Q: The target is a glycosyltransferase from Megamonas funiformis, and the sequence shown may be only one domain of it.
Target sequence: LYRKYKPLKETNEYILAIGRSNRDYDWLINEWSEINIKLYIISDEYKPVINIPNNVKIINNISGEEQYPYILGCKLLILPIKDSNICSGDTVLLTAMSFKKTVIITTPSTLAEMYIKDRINGLLVKKTHGELKKLVDMVEKENVNLGELARLSYKKNFSRFVMGKKVGKYIRIDI
Starting binder, a nanobody numbered straight along its chain: QVQLQESGGGLVQPGGSLRLSCAASGTGAFKFVVGWYRQAPGKERELVASINRAGDTLYAESVEGRFTISRDNVKNTLYLQMNSLKPEDTAMYYCRDYLTNSWGQGTQVTVSS

Backbone model:
């Protein structure tokens, strides 16, 4: 019972970004000026130095399993990576994939290279101005949903059960 | 409006092979990821395999190593080569275009001795 989370009542009405480190929220918010869907940013450490559009909300003090209702209810999850050579956001990404959510990740980035095949189990976007809007518009207009493929990829390659089996094979640990 | 038509199903003995085809017509067909689903009687429709325009693939574990998905971007045709067929592969097989969220009418595959 405790482990059965419910989405927010606003299901499929917002796009979500989560994370405290290596996130380029300034870029994300600047690109959002021409996007008409609500954006929720869950972050405790982001201090905006730019004007925030009225459809963007920064949410604090939501961590761990408290984030699950937001992930379950989102239309899309976006990972705006700041430094392409630092891999962060794995937990958020894998949780979203396990919840059958379509994820957009900025490219190039180590996170994208490790986990995502573009237009199979997720979507990649360059940080060139206007490219995010084009992608979000396509997803919105065509009702694109890669969630089932994301979850399949997660179950085959990245779940804790699968990762535990790989380690056991190499070390022959009797678990 | 995208139209999808599957073909190539039939009756085959265990261990046999079949090749399914899905022809697409209409503006916007096969511009994105496409895939095969199947539905056995009394069961939910399940993903079998998917492929993007670049040729990257994803397979259900139950068919990996036995089935091969491929696509011809010139002819807008999706294929599923099914080898080493088992009775458990018996199902109606459907083609799906993820961008247009279009489905075909299905083609029956029956694996029985």
């Amino acid at each position: 019972l405790y482990r059965k989370y419910k989405p927010l009542k606003e299901t499929n009405e917002y796009i979500l970004a989560i994370g405290r480190s290596n996130r380029d929220y300034d870029w994300l918010i600047n690109e959002w000026s021409e996007i008409n869907i609500k954006l929720y940013i869950i972050s405790d450490e982001y201090k905006p130095v730019i004007n925030i559009p009225n459809n963007v909300k920064i949410i604090n003090n939501i961590s761990g399993e408290e984030q699950y209702p937001y992930i379950l209810g989102c239309k899309l999850l976006i990972l705006p990576i700041k430094d392409s050579n630092i891999c962060s956001g794995d937990t958020v990404l894998l949780t979203a994939m396990s919840f059958k959510k379509t994820v957009i990740i900025t490219t190039p980035s180590t996170l994208a290279e490790m986990y995502i095949k573009d237009r199979i189990n997720g979507l990649l976007v360059k940080k060139t101005h206007g490219e995010l809007k084009k992608l979000v518009d396509m997803v919105e207009k065509e009702n694109v949903n890669l969630g089932e493929l994301a979850r399949l990829s997660y179950k085959k390659n990245f779940s804790r059960f699968v990762m535990g089996k790989k380690v056991g094979k190499y070390i022959r640990i009797d678990i | 409006q995208v139209q999808l038509q599957e073909s190539g199903g039939g009756l085959v003995q265990p261990g046999g092979s079949l090749r399914l085809s899905c022809a697409a017509s209409g503006t916007g067909a096969f511009k994105f990821v496409v895939g095969w689903y199947r539905q056995a009687p009394g069961k939910e429709r399940e993903l079998v395999a998917s492929i993007n325009r670049a040729g990257d693939t994803l397979y259900a574990e139950s068919v990996e190593g036995r089935f091969t998905i491929s696509r011809d971007n010139v002819k807008n045709t999706l294929y599923l080569q099914m080898n080493s067929l088992k009775p458990e592969d018996t199902a109606m097989y459907y083609c799906r275009d993820y961008l247009t969220n279009s489905w075909g009418q299905g083609t029956q595959v029956t694996v029985s001795s």
Structures and binding outcomes alike are computed from models of the two proteins together, not measured. Trial 1 is L58Y, in the binder's CDR2. How does it fare?

A: L58Y is predicted to weaken binding, so the starting design remains the best design so far. The binder's Leu58 packs against the target's Ile120, Leu149 and Leu152, a greasy patch. The model doesn't place Tyr58 with confidence, so its contacts can't be read. A likely reason is that a bulkier side chain with a polar hydroxyl suits this patch less well than a compact aliphatic one.

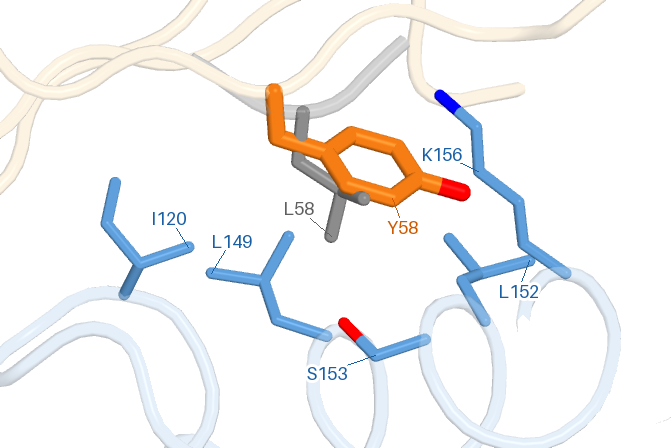
Close-up of L58Y, with the old side chain in gray, the new one in orange and the target's Ile120, Leu149, Leu152, Ser153 and Lys156 in blue. Here and below, any dashes link polar atoms that lie close in one sampled model; the text goes by what most predictions agree on, which may be fewer bonds.

Q: Trial 2 moves to CDR3 of the binder, with L99Y. What does tyrosine do there?

A: The edit is expected to give a weaker binder, and it is dropped. Leu99 of the binder rests on the target's Met138 and Glu142, while the position of Tyr99 is left uncertain by the model. Perhaps leucine, small and wholly nonpolar, is simply the better partner for Met138.

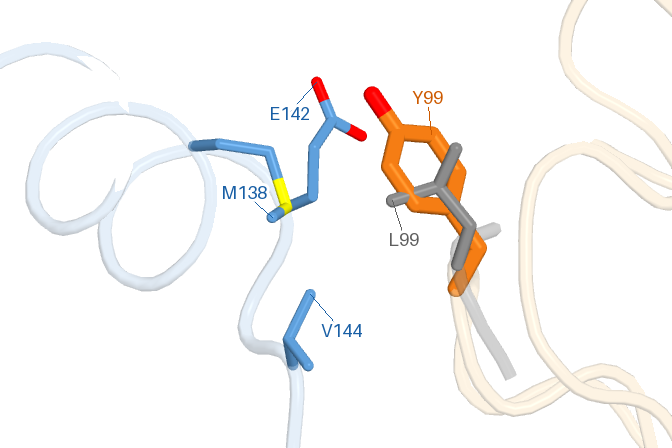
Close-up of L99Y with the target's Met138, Glu142 and Val144.

Q: In trial 3, two edits are made together: V33I in CDR1 and L99K in CDR3. What is the result?

A: Predicted affinity is much lower, and neither edit is kept. Val33 of the binder makes only light contact with the target's Arg119, Ile120, Leu146 and Leu149, and Leu99 covers Met138 and Glu142. Neither new side chain has a dependable position. Lysine could in principle attract the target's Glu142, but it puts a charge where leucine meets Met138, which may be costly. Because the edits come together, the loss can't be assigned to either one.

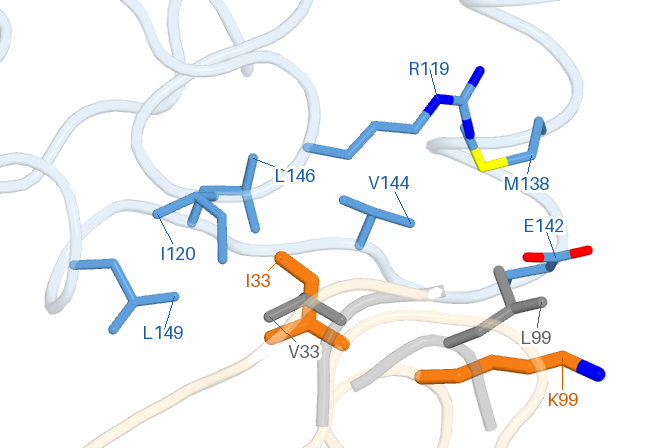
Close-up of V33I + L99K with the target's Arg119, Ile120, Met138, Glu142, Val144, Leu146 and Leu149.

Q: Trial 4 returns to the binder's position 58 with L58I. Does the shape of the aliphatic side chain matter?

A: Hardly, it seems: predicted affinity is about the same, and the best design so far stays unchanged. Ile58 still packs on the target's Ile120 and Leu152. It gives up Leu149 and picks up Ser153. The likely reason is that the two side chains are alike in size and greasiness, so one contact is traded for another.

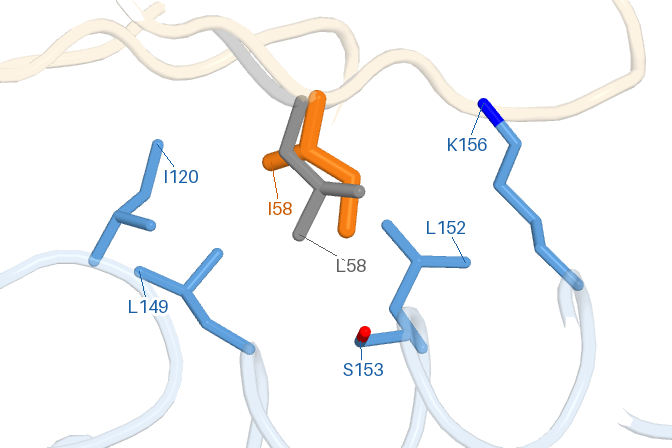
Close-up of L58I with the target's Ile120, Leu149, Leu152, Ser153 and Lys156.

Q: Trial 5 is S50R, in CDR2 of the binder. Can this position take a long, charged side chain?

A: S50R is predicted to impair binding severely, and Ser50 stays. The serine is small and packs on the target's Leu149. Arg50 has no reliable placement in the model. The probable trouble is size and charge together, since a long cationic side chain is a poor match for a leucine.

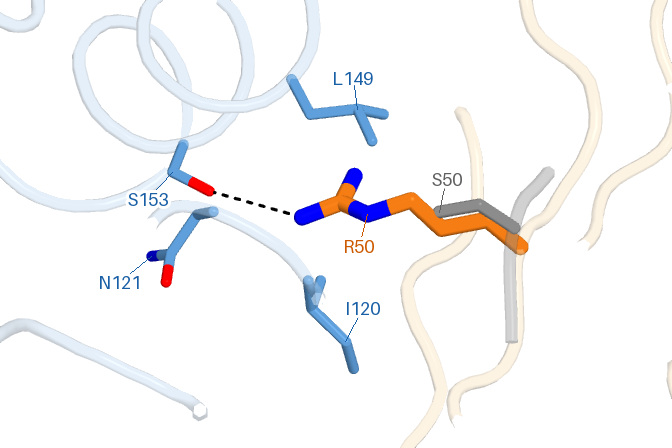
Close-up of S50R with the target's Ile120, Asn121, Leu149 and Ser153.

Q: Trial 6 goes the other way at the same position, with S50G. What happens when the side chain is removed?

A: The edit is predicted to strengthen binding by a large margin, and S50G is carried forward in the best design so far. The contacts don't explain the gain: Ser50 packs on the target's Leu149, whereas Gly50 only grazes Leu149 and Ile120. One inference is that having less bulk here helps the surrounding surfaces fit, but the model doesn't show this directly.

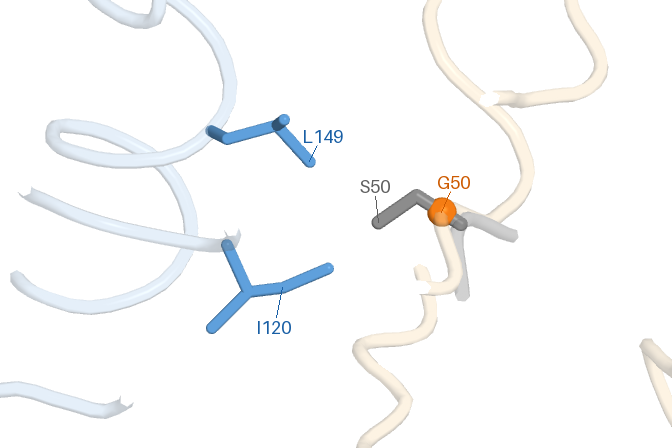
Close-up of S50G with the target's Ile120 and Leu149.

Q: Trial 7 builds on that design and tries L99H in the binder's CDR3. Is histidine a workable replacement?

A: It is expected to be a much weaker binder, so Leu99 is retained. This time the new side chain is placed: His99 keeps its packing on the target's Glu142 but loses Met138. That fits the idea that the greasy contact with Met138 matters, and that a more polar ring doesn't replace it.

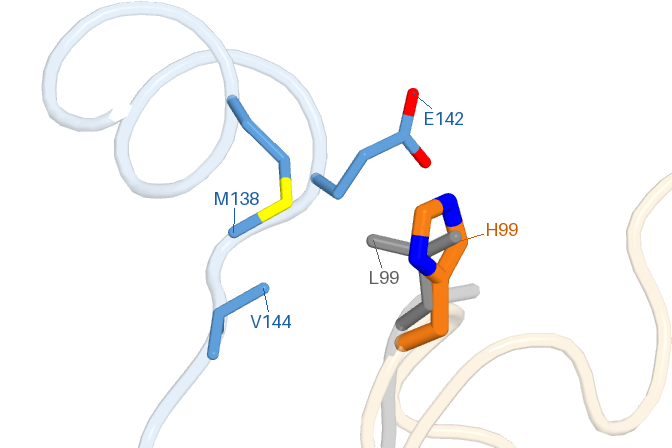
Close-up of L99H with the target's Met138, Glu142 and Val144.

Q: Trial 8 is Y98R, next door in CDR3. What does trading an aromatic ring for a positive charge do?

A: Predicted affinity falls sharply, and the edit is not kept. The binder's Tyr98 packs on two target leucines, Leu146 and Leu149. Arg98 can't be positioned with confidence. Presumably a charged side chain is a poor substitute for an aromatic ring against such nonpolar neighbors.

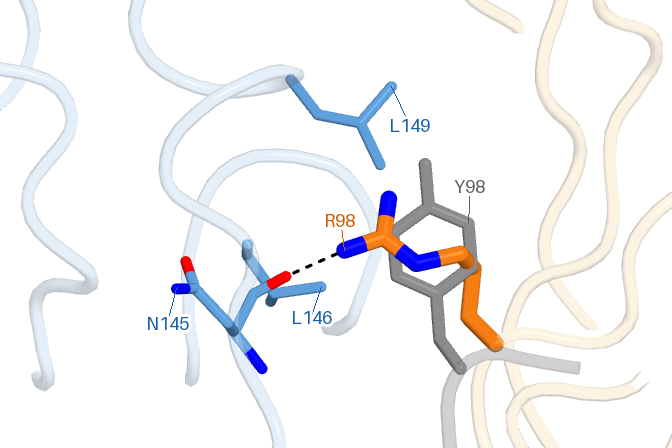
Close-up of Y98R with the target's Asn145, Leu146 and Leu149.

Q: In trial 9 the edit is Y59Q, at the end of the binder's CDR2. Does losing this tyrosine matter?

A: The change is predicted to improve binding, and Y59Q joins S50G in the best design so far. The listed contact is the same before and after: the backbone of residue 59 hydrogen-bonds to the target's Lys156. A backbone bond can survive a change of side chain, which may be why glutamine is tolerated. Why it does better than tyrosine isn't visible in the contacts.

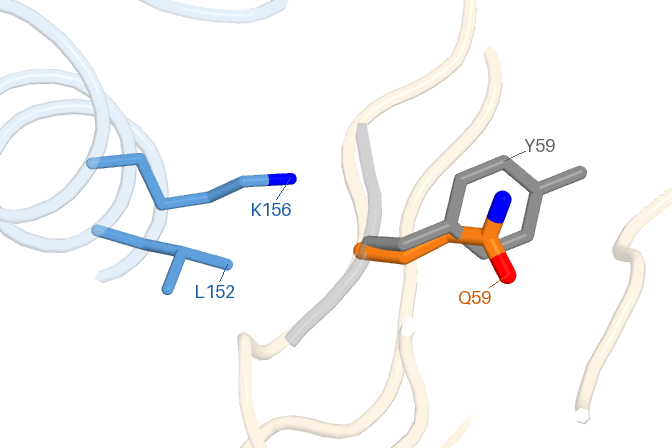
Close-up of Y59Q with the target's Leu152 and Lys156.

Q: Trial 10 pairs N52I in CDR2 with L99H in CDR3. How does the pair do?

A: N52I + L99H is predicted to weaken binding greatly, and both edits are dropped. Asn52 of the binder uses its side chain to hydrogen-bond with the backbone of the target's Asp118, and it also packs on Arg119. Isoleucine has no polar group to make that bond. Leu99 again sits on Met138 and Glu142, and neither replacement is confidently placed. L99H was already unfavorable by itself in an earlier design, so this trial can't show how much harm N52I does.

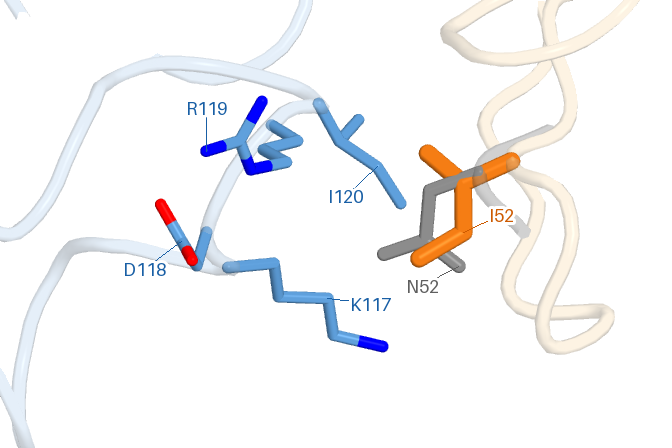
Close-up of N52I with the target's Lys117, Asp118, Arg119 and Ile120.

Q: Trial 11 combines D56Y in CDR2 with Y98W in CDR3. What do two larger aromatic side chains bring?

A: Together they are expected to make a stronger binder, and both are carried forward. Asp56 of the binder has only marginal contact with the target's Lys117 and Ile120, while Tyr56 packs on both. Tyr98 packs on Leu149; Trp98 covers Leu146 as well, and its side chain hydrogen-bonds to the backbone of Asn145. Elsewhere in the binder, Asn52 exchanges packing on Arg119 for Ile120, Leu58 gains Ile120, and Phe32 loses Leu146. Broader aromatic surface is a reasonable explanation, though the trial doesn't say which edit contributes more.

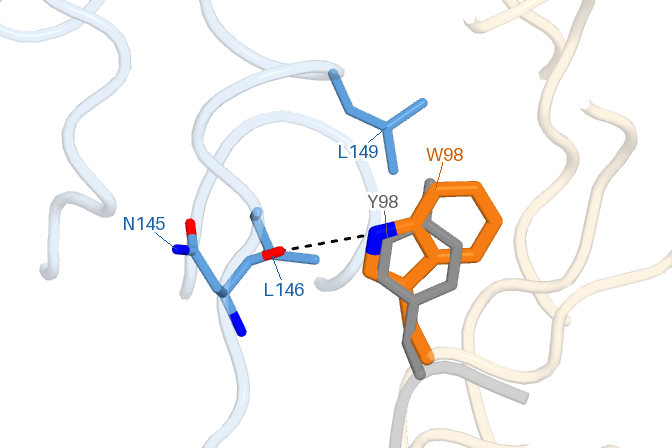
Close-up of Y98W with the target's Asn145, Leu146 and Leu149.

Q: Trial 12 takes that design and makes F32Y in CDR1 together with Y56V in CDR2. What is the effect?

A: The pair is predicted to impair binding badly, so Phe32 and Tyr56 stay. Phe32 of the binder packs on the target's Arg119, Leu123, Met138 and Val144. Tyr32 keeps Arg119 and Val144 and adds Leu146, but loses Leu123 and Met138. Val56 keeps Lys117 and loses Ile120. New polar contacts do appear, a hydrogen bond from the backbone of Thr57 to Lys117 and a salt bridge from Arg96 to Glu148. Meanwhile, Asn52 loses Ile120, Trp98 loses Leu146 and Leu99 loses Met138. The reduced nonpolar packing probably outweighs the polar gains, but the two edits aren't separated here.

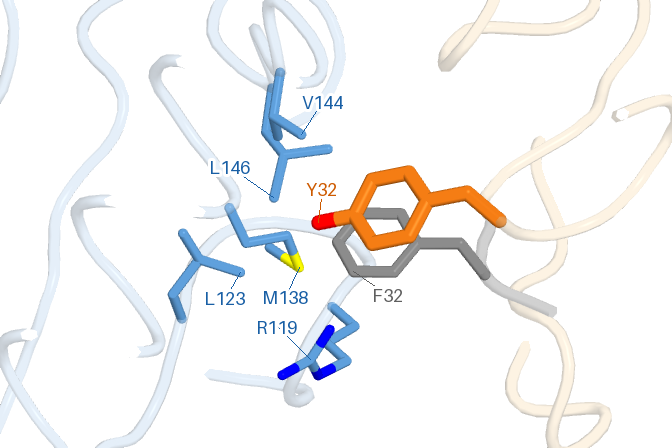
Close-up of F32Y with the target's Arg119, Leu123, Met138, Val144 and Leu146.

Q: Trial 13 tests F32Y alone. Does one added hydroxyl make a difference?

A: A large one: predicted affinity is far lower, and Phe32 is kept. Tyr32 hydrogen-bonds to the target's Arg119 and packs on it, but the contacts with Leu123, Met138 and Val144 disappear, and the binder's Trp98 lets go of Leu146. The new hydrogen bond seems not to repay the lost greasy packing. F32Y is therefore enough to cause a large predicted loss without Y56V, whose own effect remains unknown.

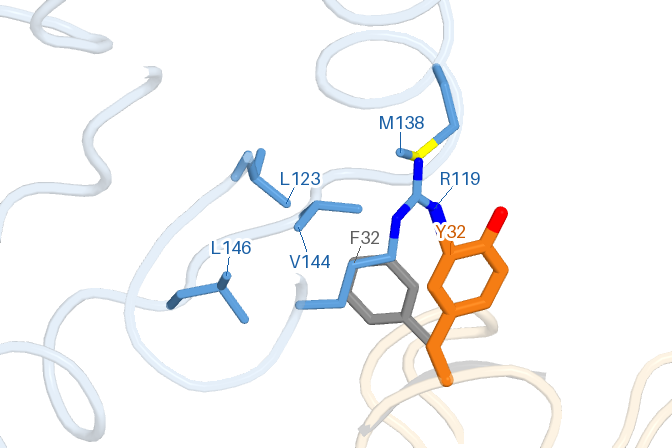
Close-up of F32Y, made alone, with the target's Arg119, Leu123, Met138, Val144 and Leu146.

Q: Trial 14 is V33E, beside it in CDR1. Can a negative charge sit here?

A: V33E is expected to be a much weaker binder, and the best design so far is unchanged. The binder's Val33 packs on the target's Ile120 and Leu149. The model gives Glu33 no trustworthy position. The simplest inference is that a charged side chain is out of place against two nonpolar ones.

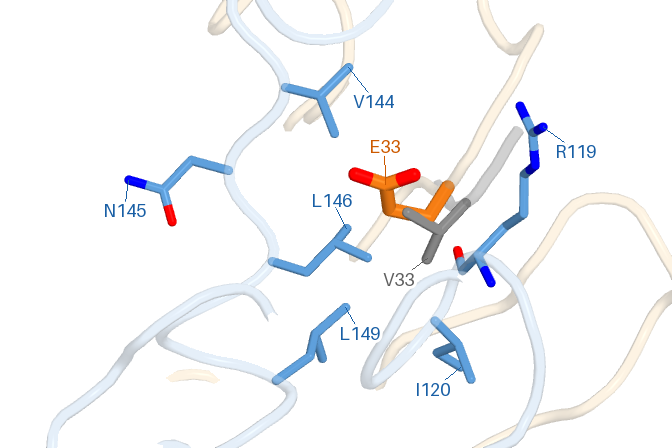
Close-up of V33E with the target's Arg119, Ile120, Val144, Asn145, Leu146 and Leu149.

Q: In trial 15, the binder's position 32 is changed again, by F32T. Is a small side chain acceptable?

A: Binding is predicted to weaken greatly, and the edit is rejected. Phe32 reaches the target's Arg119, Leu123, Met138 and Val144. Thr32, whose placement is uncertain, is smaller and more polar, so it probably can't cover the same surface.

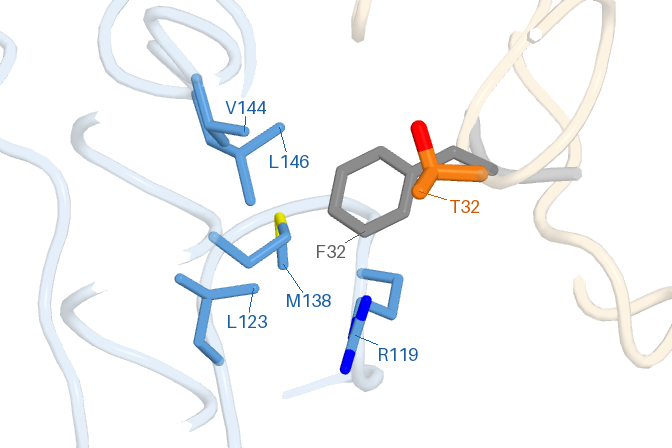
Close-up of F32T with the target's Arg119, Leu123, Met138, Val144 and Leu146.

Q: Trial 16 changes two CDR2 residues at once, G50L + N52R. How does the design respond?

A: Predicted affinity drops steeply, and neither edit is adopted. Gly50 of the binder barely meets the target's Ile120 and Leu149, while Asn52 packs on Ile120 and its side chain hydrogen-bonds to the backbone of Asp118. Neither Leu50 nor Arg52 is confidently placed. Added bulk at both positions may be the problem, but the trial can't divide the loss between them.

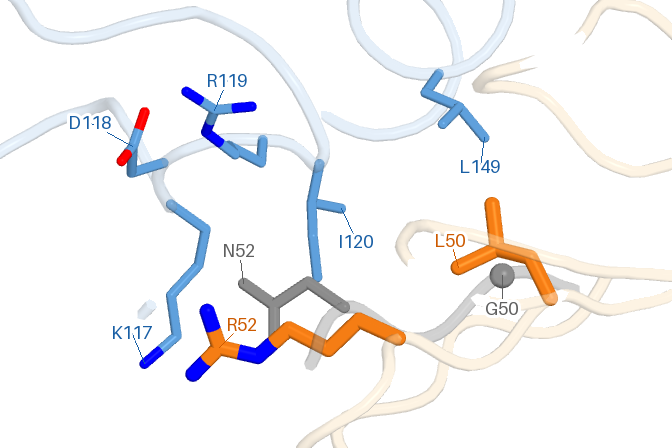
Close-up of G50L + N52R with the target's Lys117, Asp118, Arg119, Ile120 and Leu149.

Q: Trial 17 joins F32H in CDR1 with I51G in CDR2. What is predicted?

A: The double edit is predicted to impair binding strongly, and it is not carried forward. Phe32 has its four packing partners, the target's Arg119, Leu123, Met138 and Val144, whereas the binder's Ile51 just brushes Ile120. Neither new side chain has a clear position. Replacing phenylalanine with a more polar ring is a plausible cause, but I51G may contribute too.

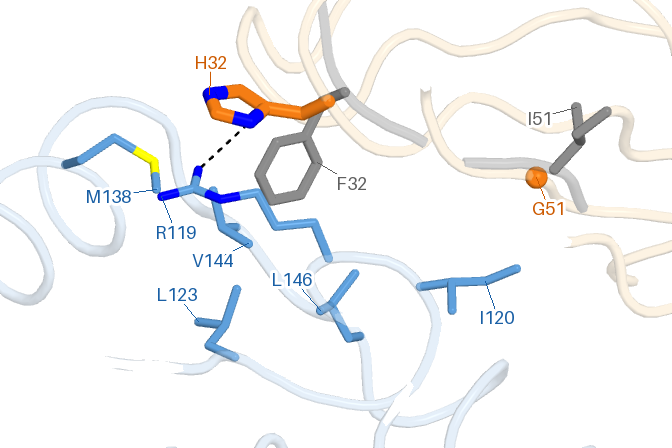
Close-up of F32H + I51G with the target's Arg119, Ile120, Leu123, Met138, Val144 and Leu146.

Q: Which design is the overall best, and how does it compare with the start?

A: It is the one carrying S50G, Y59Q, D56Y and Y98W, and it is predicted to bind far more strongly than the starting design.
Final binder sequence: QVQLQESGGGLVQPGGSLRLSCAASGTGAFKFVVGWYRQAPGKERELVAGINRAGYTLQAESVEGRFTISRDNVKNTLYLQMNSLKPEDTAMYYCRDWLTNSWGQGTQVTVSS

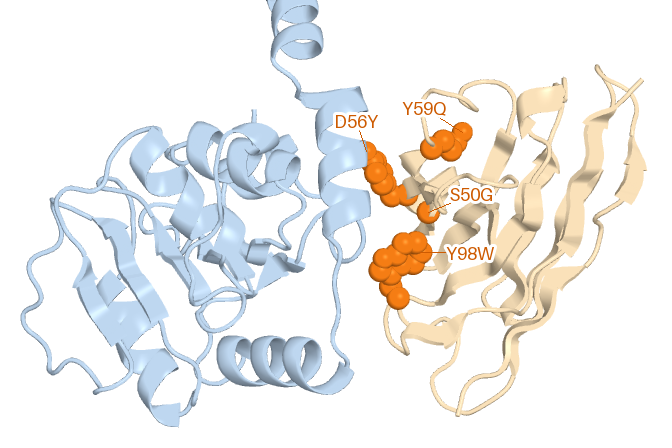
The whole final complex, with the target in pale blue, the binder in pale orange and the side chains that differ from the start as orange spheres.

Q: What, then, does this target want from a binder?

A: The predictions favor a largely nonpolar surface with a few well-placed polar contacts. At position 32 they favor phenylalanine, which packs on the target's Arg119, Leu123, Met138 and Val144; tyrosine and threonine each cost a lot, and histidine did so alongside another edit. Position 99 favors leucine against Met138 and Glu142, with tyrosine and histidine both worse and lysine worse in a pair. Position 58 accepts leucine or isoleucine but not tyrosine. Position 33 suits valine and not glutamate, while isoleucine was tried only in a pair.

Position 50 favors glycine, and arginine is best avoided; leucine also looks doubtful, though it was tested only with N52R. Position 98 wants an aromatic side chain rather than arginine. Tryptophan there and tyrosine at 56 did well together, so their separate merits remain open. Asn52 is worth keeping for its bond to the backbone of Asp118, although both of its replacements were tested in pairs. Glutamine at 59 is favored for reasons the contacts don't reveal.

The binder's Tyr37, Leu47 and Glu64 also touch the target, through Glu148, the Leu149 region and Lys156, but no trial varied them. In general, the predictions advise against putting charge or extra polarity where the binder meets the target's greasy side chains, even when a new hydrogen bond comes with it.